The target is an HPt domain-containing protein.

Target sequence: MAEIINNNTTAKIDDEIINNEQFEDMRDLLEEDFADLIQVYFTDCQHRITQLRTAQQEEDNANGFELAHALKGASANLGTTQLVSLSSQLQERCREQRISEQAPLIENIAIALDNAEQEINQRLGQQ

Starting minibinder sequence: MRVYVLPYMVVLRHEDKLQVLFGSEFEKILKFKNRPYEVIFDGKFRVRIFRDENGKLRAEVEPL

Structure prediction before any mutation:
Amino acid sequence: MAEIINNNTTAKIDDEIINNEQFEDMRDLLEEDFADLIQVYFTDCQHRITQLRTAQQEEDNANGFELAHALKGASANLGTTQLVSLSSQLQERCREQRISEQAPLIENIAIALDNAEQEINQRLGQQ
Amino acid sequence: MRVYVLPYMVVLRHEDKLQVLFGSEFEKILKFKNRPYEVIFDGKFRVRIFRDENGKLRAEVEPL
């Protein structure tokens, strides 16, 4: 009997970094306040990712669930589609009490945040 | 003073101060169906977030 080890450490990252219509609608709605909202969002997400790494090491599924939920909700407003998808996956893994296995997923969330930050800063810099 | 009530967050703005209520704070707002959720913003404003007669989230701002 062969032993099958399936370590799917790379979650599927959606090609769509930013949902353009949702992003521009939010930008138009907030006008001059949009750039400050974006900075709060990036700062908060960085802090939560740091906390996710600690929660993973401590096997703290309850805190991991809460952190993933917060990332998912904020991302859904801004149309950062990769973050919505990955945060949703992490939230479900924490619900299943499997945060100890999720270090790769947490690092993919960090990559998705970097992707979103680069894309958003490029769009804001073109103003 | 501005208040933005968005699908998954509330944004409070006054001058150079910005506060965002999201994640568990926003979930608390959603769970309070029969009374307003209150926050003091910038030490200067009482913000009350509540559901109107149609169930839509609204905000009211009162200077302290």

Nothing here is measured: all structures and all effects on binding are a model's predictions.

Problem: In the starting binder, M9 rests against the target's L37, A74 and N77, L18 touches V40, and E27 hydrogen-bonds to H69. What do the substitutions M9->Q, L18->M and E27->F do together?

Solution: The modelled interaction gets weaker, so the starting binder remains the parent sequence, from which the next candidate is made. M18 spreads over target D36, L37 and V40, but Q9 keeps only N77, now with a hydrogen bond, and F27 touches H69 without one. The lost nonpolar packing and H69 bond may outweigh the gains.

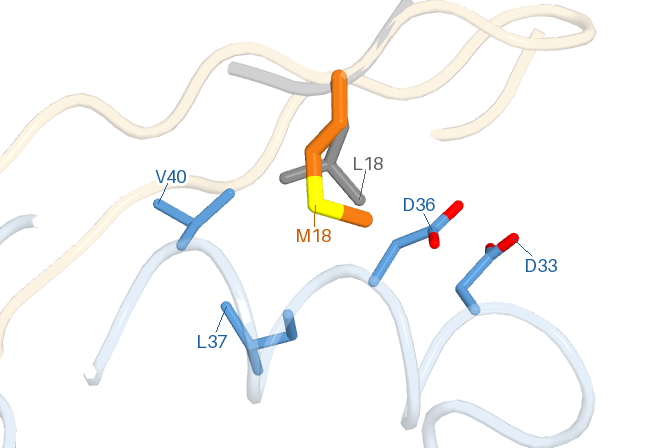
L18->M beside target D33, D36, L37 and V40, with the old side chain gray, the new one orange and target residues blue. Dashes in these pictures mark polar contacts in a single prediction; the text counts only contacts that most of the models share.

Problem: Binder Y4 lies against target L29, L30 and D33, hydrogen-bonding to D33 and the L30 backbone. R13 forms salt bridges with target D33 and D36, and L18 touches V40. How does a candidate with Y4->F, R13->N and L18->M fare?

Solution: Predicted binding weakens, and the candidate is dropped. It has no reliable placement on the target, so its contacts are unknown. Removing the tyrosine hydroxyl and the arginine charge plausibly deprives the target's aspartates of their partners.

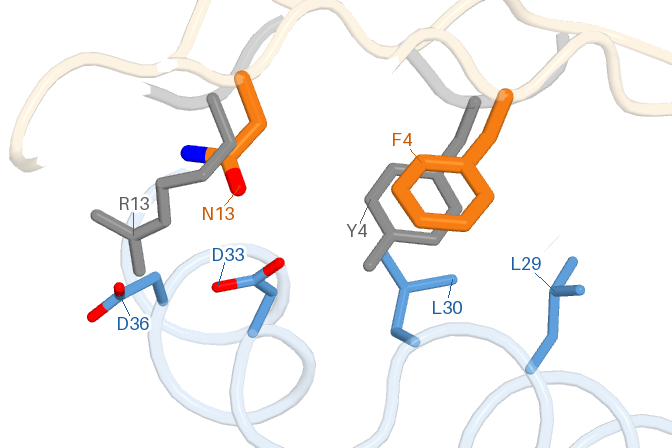
Y4->F and R13->N with target L29, L30, D33 and D36.

Problem: Binder Y8 covers target G73, A76 and N77, and its backbone bonds to N77. L18 meets target V40, while E25 has no steady partner. What follows from Y8->N, L18->M and E25->D?

Solution: The modelled interaction gets stronger, and this candidate becomes the parent sequence. N8 keeps the G73 contact and the backbone bond, M18 reaches target D36, L37 and V40, and D25 stays unpaired. Methionine's wider reach may help, but it also appears in both weaker candidates, so it cannot take the credit alone.

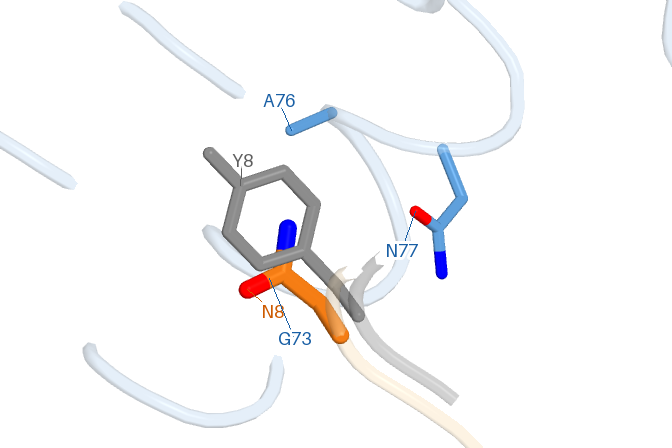
Y8->N near target G73, A76 and N77.

Problem: On the binder's third strand, V20 sits against target L37 and V40, and F22 against D44 and A74. What happens with V20->W and F22->M?

Solution: The computed interaction is far weaker, and the parent sequence stands. The model cannot place this candidate with confidence. Tryptophan is probably too bulky for the space valine fills against the target helix, though losing the ring of F22 may also matter.

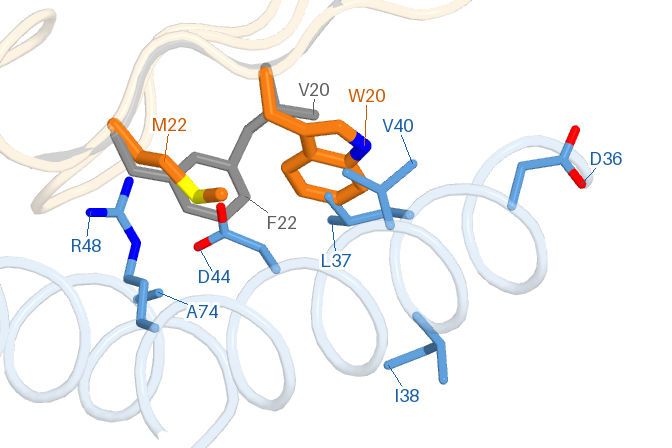
V20->W and F22->M laid onto the parent sequence's pose, near target L37, V40, D44 and A74.

Problem: Binder L6, in a loop, touches target M26. The binder's own F26, in its helix, makes no lasting target contact. What is the effect of L6->P and F26->M?

Solution: The pair strengthens the modelled interaction and is carried forward. P6 touches both M26 and L29 of the target. Elsewhere, binder M9 gains target M26, V11 gains L30, and D25 forms a salt bridge with R48, while binder N8, F22 and E27 stop packing against G73, D44 and H69, respectively. Proline may stiffen the loop and adjust how the binder sits, although its effect is not isolated.

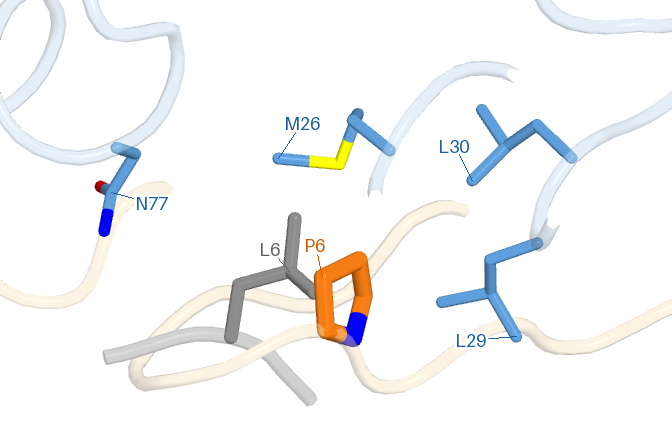
L6->P among target M26, L29, L30 and N77.

Problem: Binder Y4 contacts target L29, L30 and D33, P6 contacts M26 and L29, and V20 contacts L37 and V40. Where do Y4->F, P6->V and V20->Q lead?

Solution: They lead to a much weaker predicted interaction and are discarded. No dependable pose emerges. Possible causes include the lost hydrogen bond to target D33, a looser loop, and a polar amide facing nonpolar side chains.

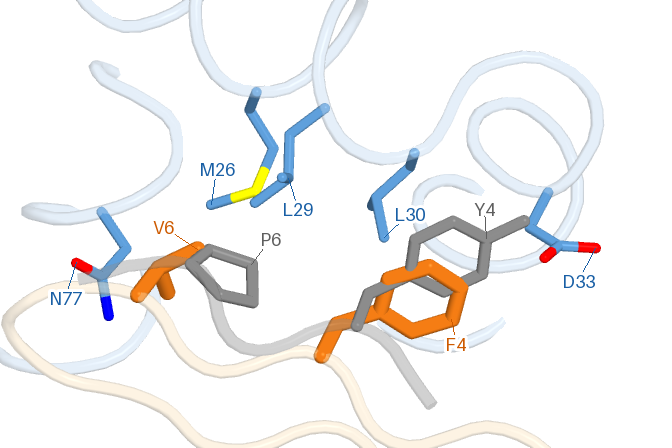
Y4->F and P6->V with target M26, L29, L30, D33 and N77.

Problem: Neither F32 in the binder's helix nor E53 in one of its loops has a steady target contact. What do F32->E and E53->K change?

Solution: The modelled interaction stays about the same, and the parent sequence is retained. Neither new side chain engages the target, which probably explains why such different chemistry is tolerated.

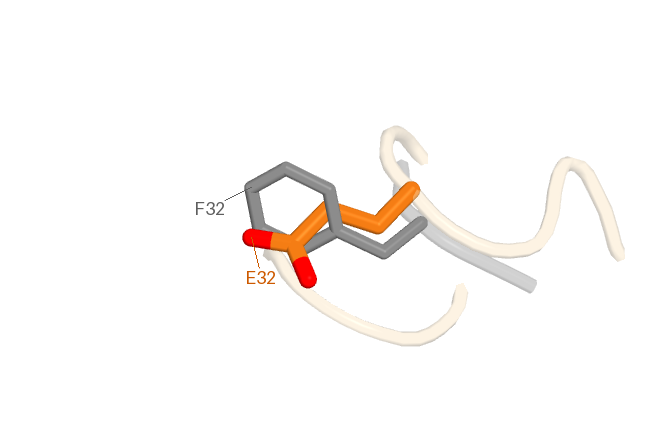
F32->E, with no target residue near enough to draw.

Problem: Binder V20 rests on target L37 and V40, while S24, in the helix, only grazes H69, A70, G73 and A74. How do V20->M and S24->H compare?

Solution: The interaction is predicted to weaken, so neither is kept. M20 adds target Y41 and D44 to its contacts, and H24 touches H69 and hydrogen-bonds to E66. Binder V11 shifts from target L30 to L37, F22 gains A70, and D25 loses its bridge to R48. The larger side chains may nudge the binder out of position, so added contacts need not mean a better fit.

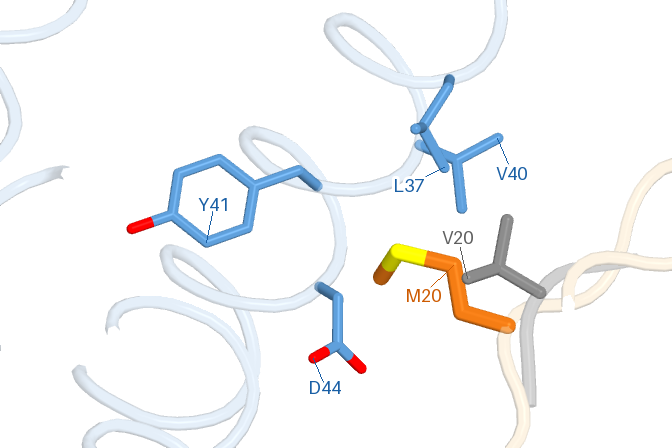
V20->M beside target L37, V40, Y41 and D44.

Problem: Binder Y4 lies over target L29, L30 and D33, V11 touches L30, and F22 now meets A74 and N77. What comes of Y4->N, V11->A and F22->D?

Solution: Modelled binding becomes far weaker, and the candidate is set aside. Its position on the target is uncertain. All three substitutions remove nonpolar surface from the binder's strands, likely leaving too little to cover the target's helices.

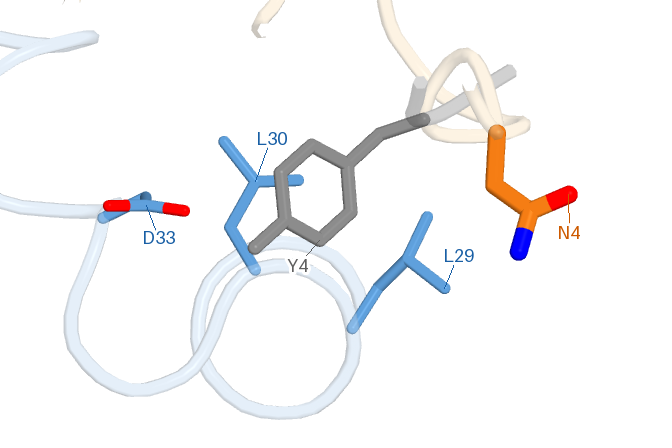
Y4->N laid onto the parent sequence's pose, with target L29, L30 and D33.

Problem: Binder Y4 hydrogen-bonds to target D33 and leans on L29 and L30, N8 just brushes N77, and R13 pairs with D33 and D36. What about Y4->R, N8->L and R13->K?

Solution: The computed interaction weakens sharply, leaving the parent sequence in place. There is no trustworthy pose to inspect. Positive charge alone may not satisfy this acidic patch: arginine lacks tyrosine's ring for the leucines, and lysine is less able than arginine to span two carboxylates.

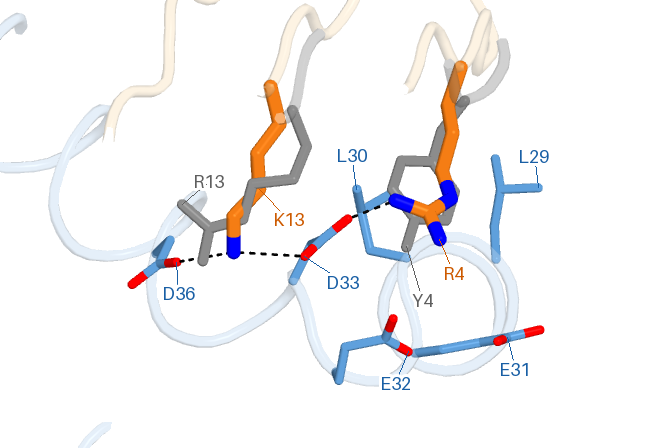
Y4->R and R13->K near target L29, L30, E32, D33 and D36.

Problem: Binder K33, in the helix, and I49, on the fifth strand, both lack a steady target contact. What results from K33->E and I49->V?

Solution: The modelled interaction grows stronger, and both substitutions join the parent sequence. Neither new residue engages the target, but binder F22 regains target D44 and S24 settles against A70. Direct contacts do not explain the gain; a subtle shift within the binder is one possibility.

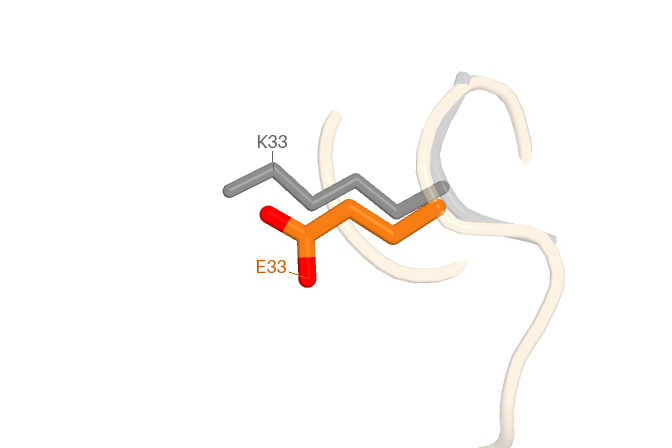
K33->E, with no target residue within drawing distance.

Problem: Binder P7 makes only glancing contact with target N77, and M18 now lies along D33, D36 and L37. How does the candidate with P7->Y and M18->E do?

Solution: Its predicted interaction is much weaker, and it is not kept. The model finds no convincing pose. Glutamate would put a negative charge beside two target aspartates, and replacing proline could also reshape the loop.

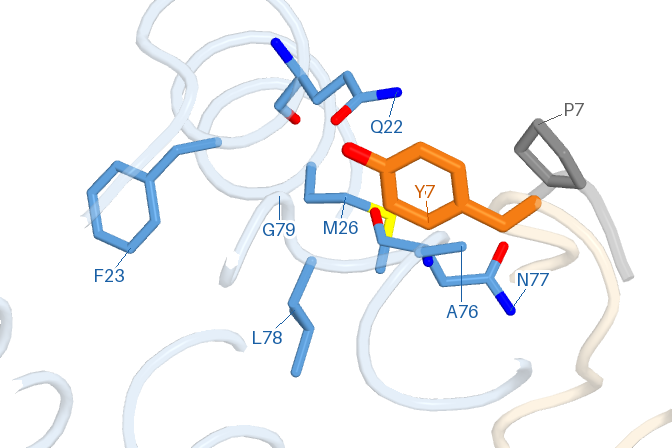
P7->Y laid onto the parent sequence's pose, near target Q22, F23, M26 and N77.

Problem: In the binder's helix, E27 hydrogen-bonds to target H69, and K31 has no regular partner on the target. What do E27->D and K31->R bring?

Solution: They bring a weaker modelled interaction, so the parent sequence holds. Neither D27 nor R31 contacts the target steadily. Both charges are preserved, but aspartate is one carbon shorter than glutamate and probably falls short of the histidine.

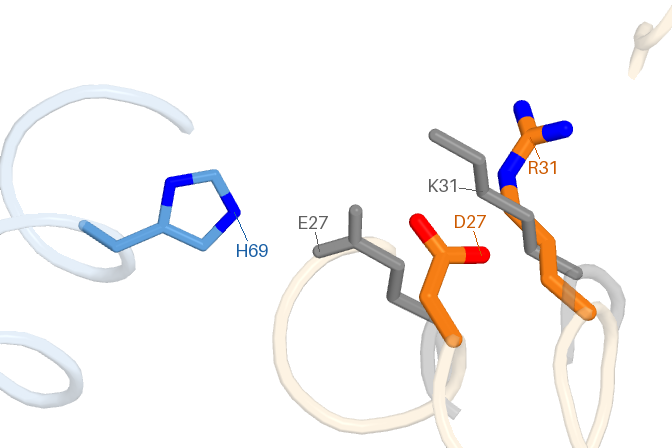
E27->D and K31->R with target H69.

Problem: Binder V5 skims target L29, the backbone of N8 bonds to N77, and V20 sits on L37 and V40. What happens with V5->Q, N8->Y and V20->Y?

Solution: The interaction comes out far weaker in the model, and all three are dropped. Q5 still skims target L29, Y8 only brushes N77, and Y20 adds Y41, A74 and a hydrogen-bonded contact with D44. Binder V11 loses target L30, F22 trades D44 for A70, S24 trades A70 for a bond to E66, and M18 gains V40. Bulk at position 20 again seems to displace the binder, though the lost N77 bond may contribute.

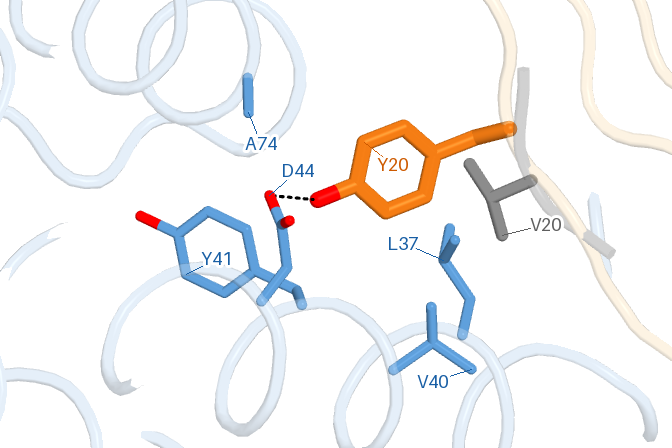
V20->Y among target L37, V40, Y41, D44 and A74.

Problem: Binder S24 nestles against target A70, and D25 forms a salt bridge with R48. What is the effect of S24->T and D25->E?

Solution: Predicted binding weakens greatly, and the parent sequence is unchanged. T24 touches target E66 and H69 instead of A70, E25 has no steady partner, and M18 loses D33. This part of the helix appears to depend on exact side-chain size as well as charge.

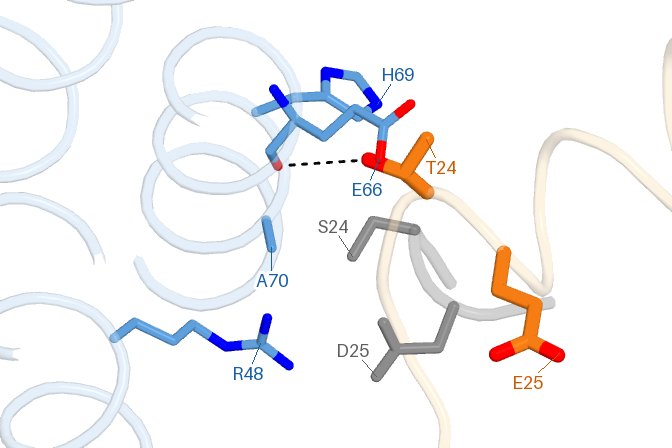
S24->T and D25->E near target R48, E66, H69 and A70.

Problem: On the binder's second strand, M9 touches target M26 and N77, and V11 touches L30 and L37. Where do M9->F and V11->D lead?

Solution: The modelled interaction gets far weaker, and neither is adopted. The binder takes a different pose, with F9 on target L29 and L30 and D11 making no steady contact. A carboxylate is probably unwelcome between two leucines, and a rigid ring may not fit where methionine does.

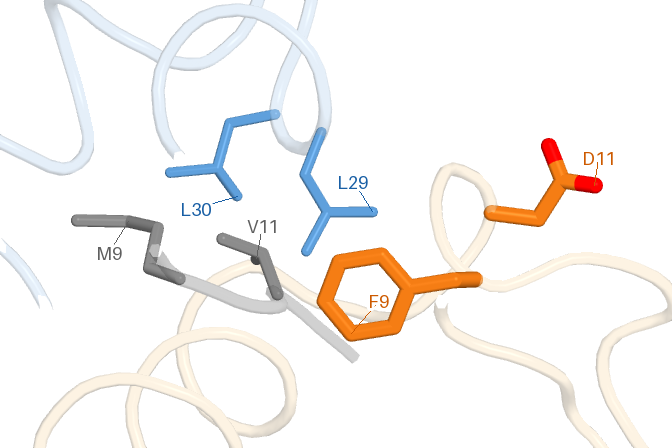
M9->F and V11->D with target L29 and L30, the old binder laid onto the new pose.

Problem: With binder S24 against target A70 and D25 paired with R48, how do S24->D and D25->L fare?

Solution: The computed interaction is much weaker, so this candidate is passed over. D24 touches target H69 instead of A70, and L25 finds no lasting contact. Leucine cannot form the salt bridge, and a negative charge one position earlier apparently does not replace it.

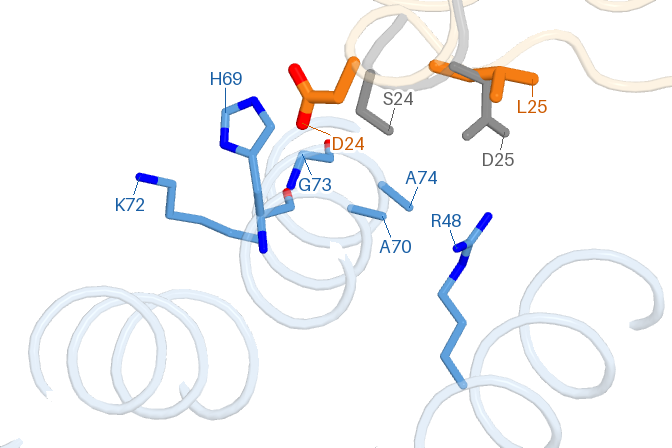
S24->D and D25->L near target R48, H69, A70 and G73.

The best design overall carries Y8->N, L18->M, E25->D, L6->P, F26->M, K33->E and I49->V. Its modelled interaction is far stronger than the starting binder's, and its interface is predicted with confidence.

Final sequence: MRVYVPPNMVVLRHEDKMQVLFGSDMEKILKFENRPYEVIFDGKFRVRVFRDENGKLRAEVEPL

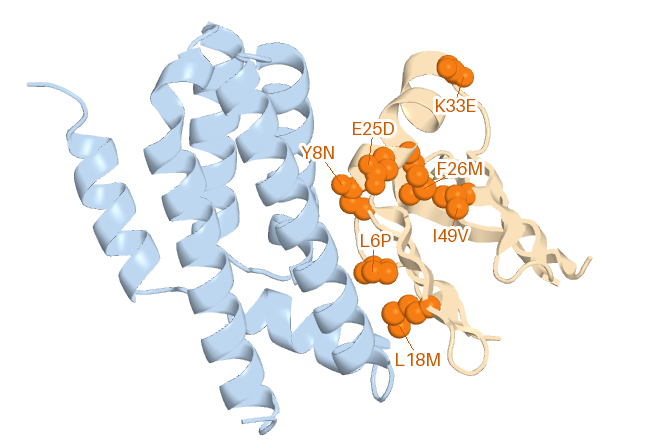
The final complex, with the target pale blue, the binder pale orange and side chains that differ from the start as orange spheres.

The predictions favor a nonpolar center of closely fitted side chains, though each position's role is inferred from substitutions made in groups. Binder P6, M9 and V11 cover target M26, L29, L30 and L37. A flexible, uncharged M18 lies along target D33, D36 and L37, a compact V20 meets L37 and V40, and an aromatic F22 rests on D44 and A74.

Around that center, they favor polar groups of suitable length. Binder R2 and R13 pair with target E32, D33 and D36, while Y4 offers a ring to L29 and L30 and a hydrogen bond to D33. The backbone of binder N8 bonds to target N77, a small S24 fits against A70, D25 pairs with R48, and E27 reaches H69.

The predictions disfavor candidates that enlarge binder positions 20 or 24, put acids at 11, 18 or 22, replace Y4 or R13, shorten E27, or break the salt bridge from D25 to target R48.